# Side-chain edits to a minibinder against fission yeast Tum1

The starting design was a helical minibinder of 107 residues, modelled against Tum1, the probable 3-mercaptopyruvate sulfurtransferase of Schizosaccharomyces pombe. Its first helix lay across a surface of target helices and loops, with its second and fourth helices contributing further contacts.

Target sequence: MFSVGKKISFILPIKGVLQKLKDNAQKTVLLDATWYLPTDTKNGKKEYLESRLPGAQYFDIDEAKDHKNPLPHMLPPADEFASYVGKLGIDRNTNVIIYDRKGFFSSPRVFWTFKVFGHEHVFLFPNAFNAWKTEGLELETGEPRTPKPVVYEGAKLNKDLVASFDDIVKVIESPDAAGVHIVDARAHERFLGNVPESRPGLASGHIPTSINIPFTETTAAGITAPKPEEDLEKVFSSHGLTDKSVPIITSCGSGVTASVLFAALKECGFKDVRVYDESWSGYGKRANEDSSLLATGP

Starting binder sequence: DWTEVEMYIMMALWIFYLAAEYLDQGKYDAALQMINIALKYAHRAHELSKKYGHTDLAEAAKRLIEAIEKLLQAIELAMQGDPEKAQRYIEKALELAQRADEILEKQ

Along helix 1, binder Met10, Met11 and Trp14 met a largely nonpolar patch that included target Leu18, Leu21, Trp132 and Leu137, with Lys22 alongside. Farther on, binder Glu21 and Tyr22 faced the charged target loop carrying Glu140 and Arg145. Helix 2 followed the same loop, while helix 4 reached target Lys22.

The structures and outcomes described here are a computational model's assessment of the interface, and none was measured in a laboratory. Each trial was compared with the reference, meaning the best design up to that point.

## Trial 1: Tyr22 to Lys

Changing binder Tyr22 to Lys was predicted to impair binding severely. The tyrosine, in helix 1, had rested against target Glu140 and Arg145 and hydrogen-bonded to Glu140. With lysine, the binder could not be placed reliably. Lysine could in principle pair with the glutamate, but it lacks a flat ring and would bring positive charge near the arginine, which may explain the result.

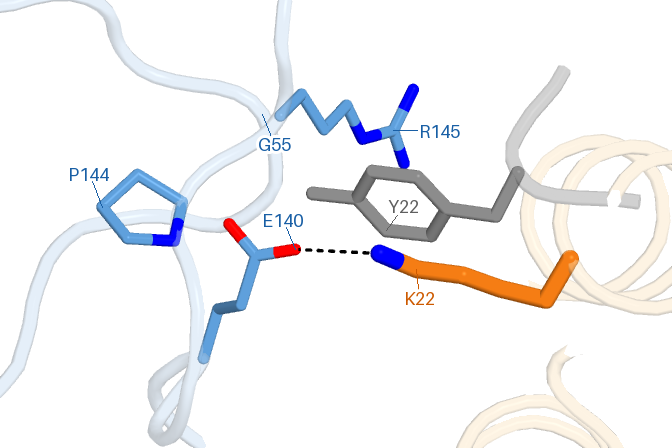
Binder Tyr22 to Lys, with the old side chain in gray, the new one in orange, and target Gly55, Glu140, Pro144 and Arg145 in blue. Throughout, dashed lines are the polar contacts of just the one model drawn; the discussion ignores those that don't recur across predictions.

## Trial 2: Met7 to Gln and Tyr41 to Thr

The predicted effect of binder Met7 to Gln together with Tyr41 to Thr was probably negative, and neither edit was kept. In helix 1, Met7 had leaned on target Glu135, whereas glutamine hydrogen-bonded to it and touched target Lys15 and Leu18. In helix 2, Tyr41 had covered target Leu137 and bonded to the Glu138 backbone, but threonine made no lasting contact. Its short reach is a plausible cost, although binder Tyr8 picked up contact with Leu137 and the edits cannot be separated.

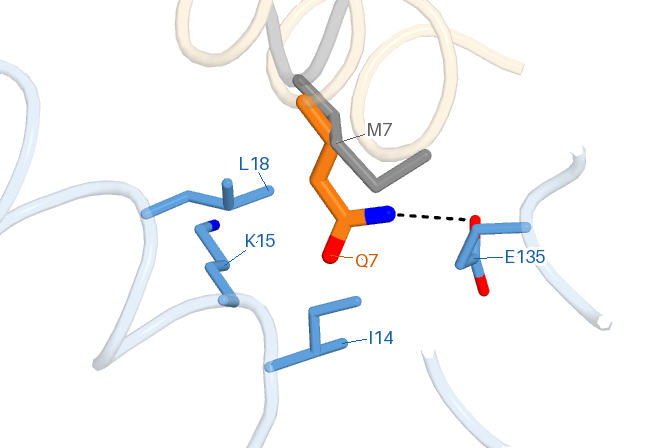
Binder Met7 to Gln beside target Ile14, Lys15, Leu18 and Glu135.

## Trial 3: Ile37 to Phe and Tyr41 to Met

Binder Ile37 to Phe and Tyr41 to Met, both in helix 2, were computed to be favorable together and gave the new reference. Phenylalanine kept isoleucine's contact with target Glu138 and extended to Leu139. Methionine stayed against target Leu137 while giving up tyrosine's backbone hydrogen bond, so that bond appeared dispensable here. Broader packing along the loop may account for the gain, though neither edit was tested alone.

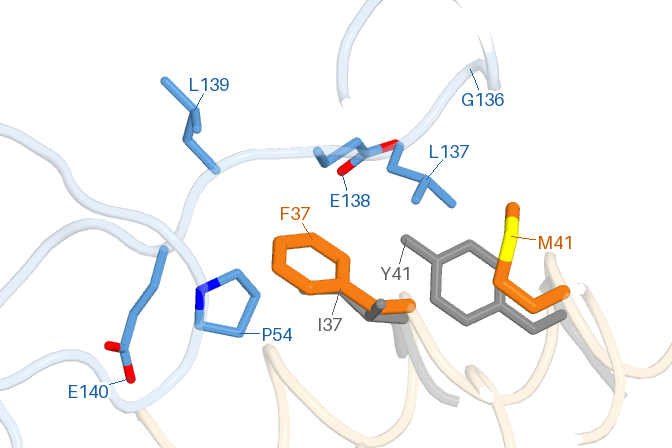
Binder Ile37 to Phe and Tyr41 to Met, with target Pro54 and the stretch from Gly136 to Glu140.

## Trial 4: Leu18 to Met and Phe37 to Lys

Predicted affinity was far lower with binder Leu18 to Met and Phe37 to Lys. The helix 1 leucine had fitted against target Pro54, Gly55 and Arg145, and the phenylalanine against target Glu138 and Leu139. No trustworthy arrangement emerged for the variant. Both replacements are more flexible and may have loosened the packing, but either could have been responsible.

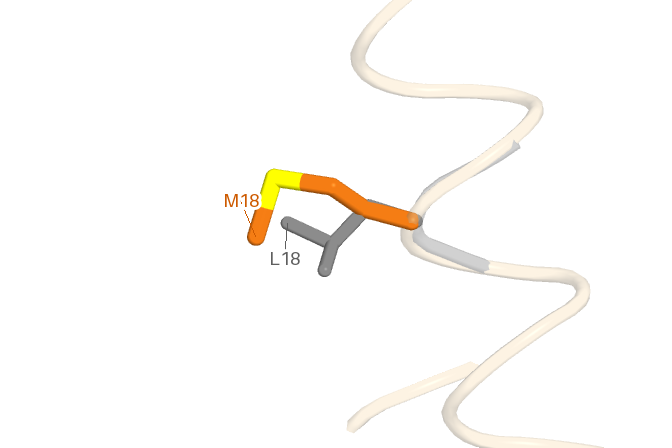
Binder Leu18 to Met, with the old binder superposed on the new pose and no target residue near enough to draw.

## Trial 5: Met10 to His

Binder Met10 to His had a strongly negative predicted effect. In the reference, this helix 1 methionine lay against Leu18, Gln19 and Lys22 of a target helix. Histidine left the binder's position uncertain. Its rigid, polar ring probably suits a surface of leucine and side-chain methylene groups poorly.

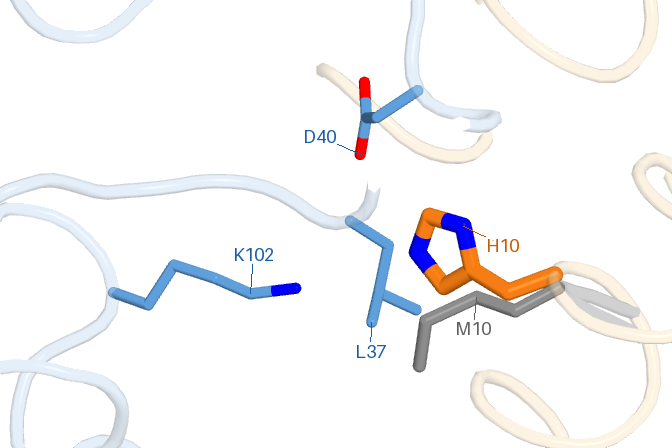
Binder Met10 to His, with the old binder superposed on the new pose and target Leu37, Asp40 and Lys102 shown.

## Trial 6: Met10 to Asn

Binder Met10 to Asn was computed to be highly unfavorable. Again, methionine's contacts with the target helix gave way to a model without a dependable binding mode. Asparagine and histidine differ in shape but are both polar, suggesting that this position needed a hydrophobic side chain.

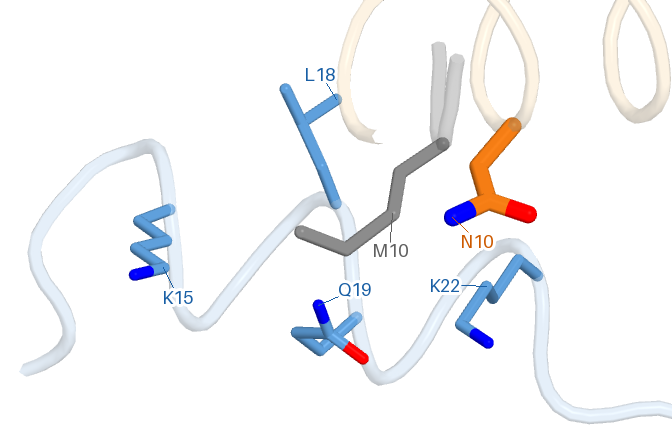
Binder Met10 to Asn beside target Lys15, Leu18, Gln19 and Lys22.

## Trial 7: Met10 to Ile and Gln107 to Ser

Combining binder Met10 to Ile with Gln107 to Ser was predicted to improve binding, and both were carried forward. Isoleucine retained contact with target Leu18 and Lys22, though not Gln19. The binder's terminal residue 107 had no persistent contact in either form. Elsewhere, binder Asp101 gained a hydrogen bond to target Asn24, while helix 1 lost some packing against target Lys22 and Asn24. A compact hydrophobic residue at position 10 fits the preceding results, but a contribution from serine cannot be excluded.

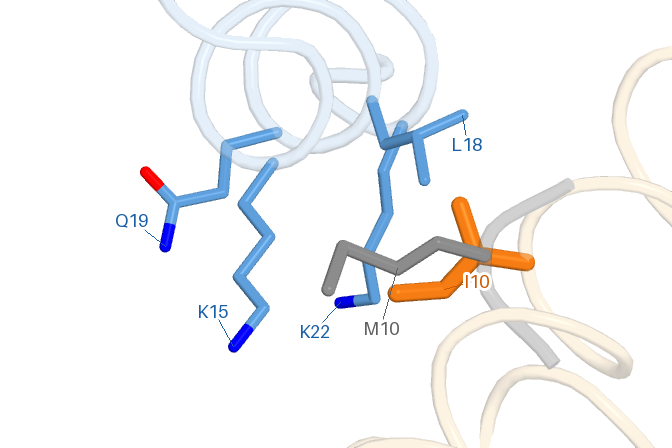
Binder Met10 to Ile beside target Lys15, Leu18, Gln19 and Lys22.

## Trial 8: Trp2 to Val

Binder Trp2 to Val left predicted affinity essentially unchanged, so the reference stood. The tryptophan, in the N-terminal loop, had touched target Lys15 and Gln19 in the starting design but no longer held a steady contact. Valine made none either, which may explain the neutral result despite some contacts shifting elsewhere.

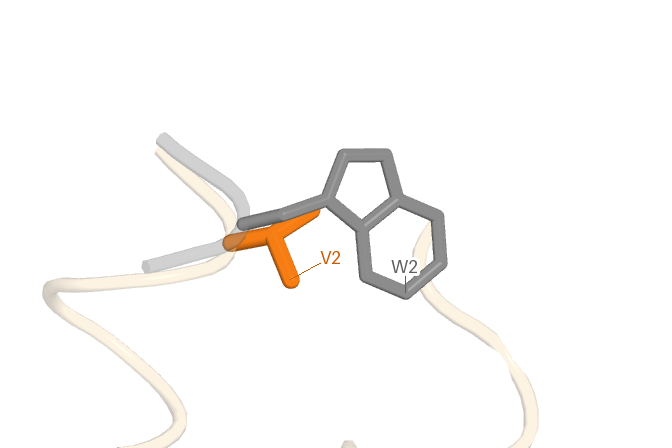
Binder Trp2 to Val, with no target residue close enough to draw.

## Trial 9: Trp2 to Ala

The predicted effect of binder Trp2 to Ala was roughly neutral, and the edit was not retained. Like tryptophan, alanine did not engage the target consistently. Binder Leu104 and Glu105 lost their contacts with target Lys22, and Glu105 bonded to target Asn24 instead. The bulky indole seemed to contribute little in this reference.

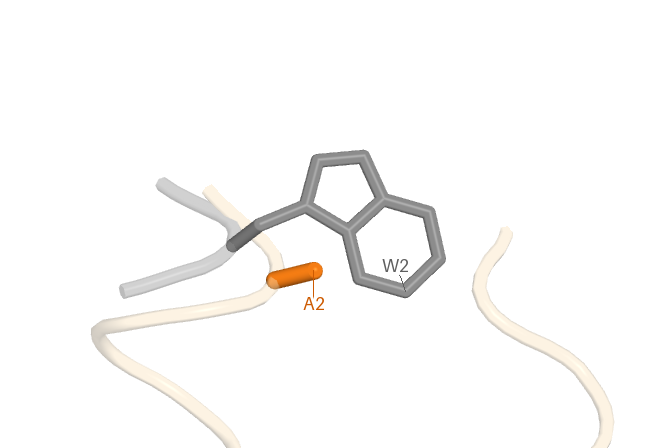
Binder Trp2 to Ala, with no target residue within drawing range.

## Trial 10: Tyr22 to Arg

With binder Tyr22 to Arg, predicted affinity was much lower. Tyrosine had packed against target Glu140 and Arg145, hydrogen-bonding to the former's side chain and the latter's backbone. The arginine variant had no convincing placement. As with lysine, a positive charge apparently could not replace the aromatic ring and its hydroxyl.

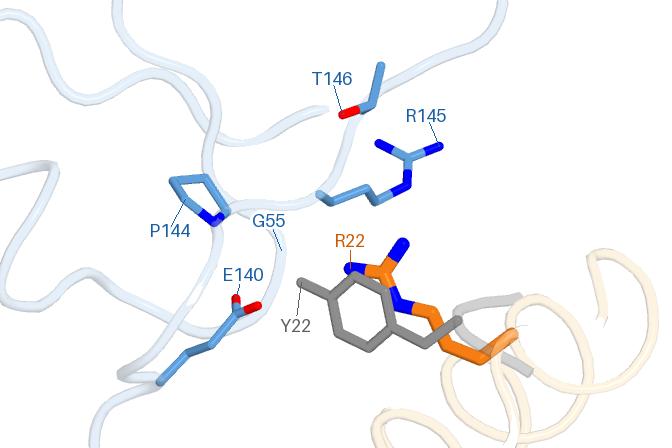
Binder Tyr22 to Arg among target Gly55, Glu140, Pro144, Arg145 and Thr146.

## Trial 11: Trp2 to Leu

Binder Trp2 to Leu had a positive predicted effect and joined the reference. Where tryptophan had been disengaged, leucine settled against target Leu18 and Gln19, and its backbone hydrogen-bonded to target Lys15. The salt bridge from binder Glu105 to target Lys22 was lost. Leucine may offer reach that valine and alanine lack while fitting more easily than tryptophan.

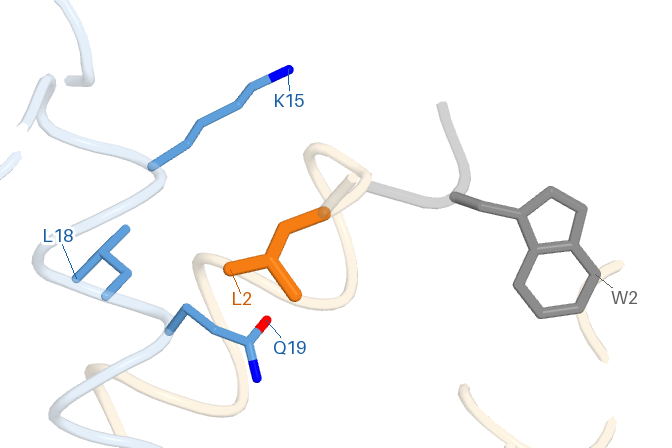
Binder Trp2 to Leu, with the old binder superposed on the new pose and target Lys15, Leu18 and Gln19 shown.

## Trial 12: Met11 to Val

Changing binder Met11 to Val was predicted to impair binding. From helix 1, methionine had spanned target Trp132 and Leu137, but valine reached only Leu137. Nearby contacts rearranged, and binder Leu2 lost its backbone bond to target Lys15. The short, branched side chain probably left this hydrophobic patch underfilled.

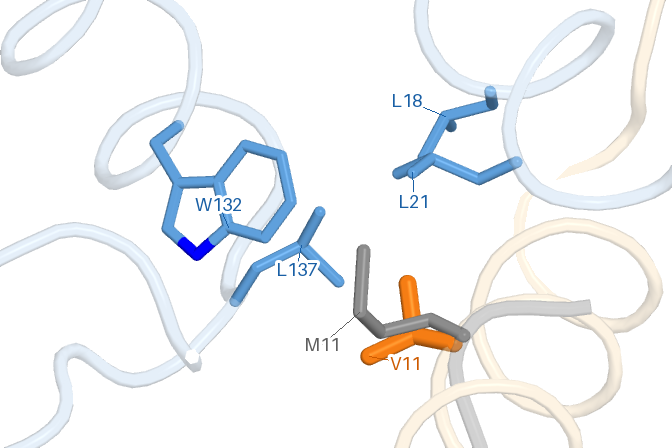
Binder Met11 to Val beside target Leu18, Leu21, Trp132 and Leu137.

## Trial 13: Met34 to Arg and Asp101 to His

The pairing of binder Met34 to Arg and Asp101 to His was computed to be unfavorable. In helix 2, arginine preserved methionine's packing against target Glu140, added a salt bridge to it, and bonded to the target backbone at Thr141 and Glu143. It also came close to target Arg52. In helix 4, histidine replaced aspartate's hydrogen bond to target Asn24 with packing and bonded to the target Lys22 backbone. Repulsion between the arginines, or contacts lost by binder Met7 and Tyr8, may have outweighed the new bonds, but the cost cannot be assigned to either edit.

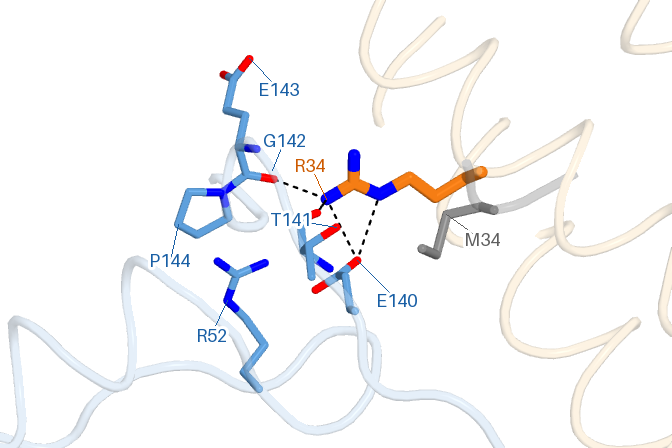
Binder Met34 to Arg, with target Arg52 and the stretch from Glu140 to Pro144.

## Trial 14: Ile15 to Phe and Tyr22 to Lys

Binder Ile15 to Phe with Tyr22 to Lys gave far lower predicted affinity. In helix 1, isoleucine had touched target Pro54, and tyrosine had engaged target Glu140, Pro144 and Arg145. The variant could not be positioned with confidence. Because the lysine edit alone had been similarly damaging, this trial said little about phenylalanine at position 15.

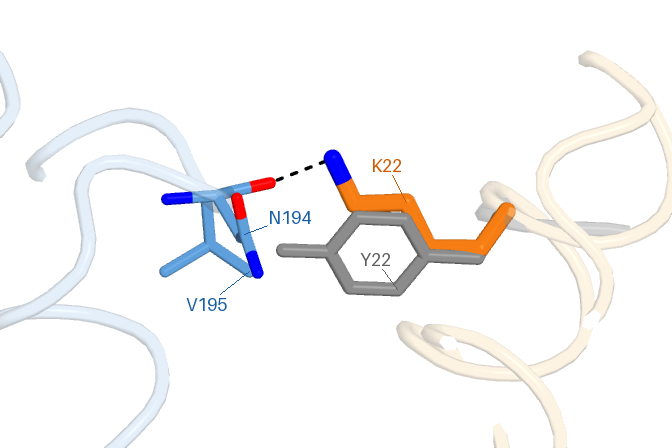
Binder Tyr22 to Lys, with the old binder superposed on the new pose and target Asn194 and Val195 shown.

## The resulting design and the target's preferences

The best design was that of trial 11, carrying Trp2 to Leu, Met10 to Ile, Ile37 to Phe, Tyr41 to Met and Gln107 to Ser. Its predicted affinity was far higher than that of the start, and its interface was modelled with moderate confidence.

Final binder sequence: DLTEVEMYIIMALWIFYLAAEYLDQGKYDAALQMINFALKMAHRAHELSKKYGHTDLAEAAKRLIEAIEKLLQAIELAMQGDPEKAQRYIEKALELAQRADEILEKS

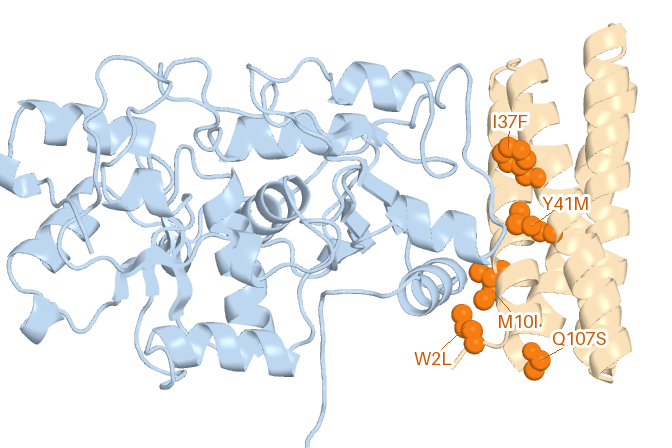
The whole final complex, with the target in pale blue, the binder in pale orange, and side chains that differ from the start as orange spheres.

The predictions favor hydrophobic side chains of suitable reach against the target's helices: leucine at binder position 2, isoleucine or methionine at 10, and methionine at 11, long enough to meet target Trp132. Along the target loop from Leu137 to Arg145, they favor tyrosine at binder position 22, which both packs and hydrogen-bonds, and phenylalanine at 37 paired with methionine at 41. Salt bridges from binder Glu21, Lys27 and Lys40 to target Arg145, Glu143 and Glu138, respectively, accompanied this packing but were never tested by an edit.

The predictions argue against lysine or arginine at binder position 22, polar residues at 10, and a short side chain at 11. Positive charges at 34 and 37 also deserve caution, although each was tried only alongside another edit. Despite its glutamates, this target loop appears to prefer aromatic and nonpolar packing to added positive charge.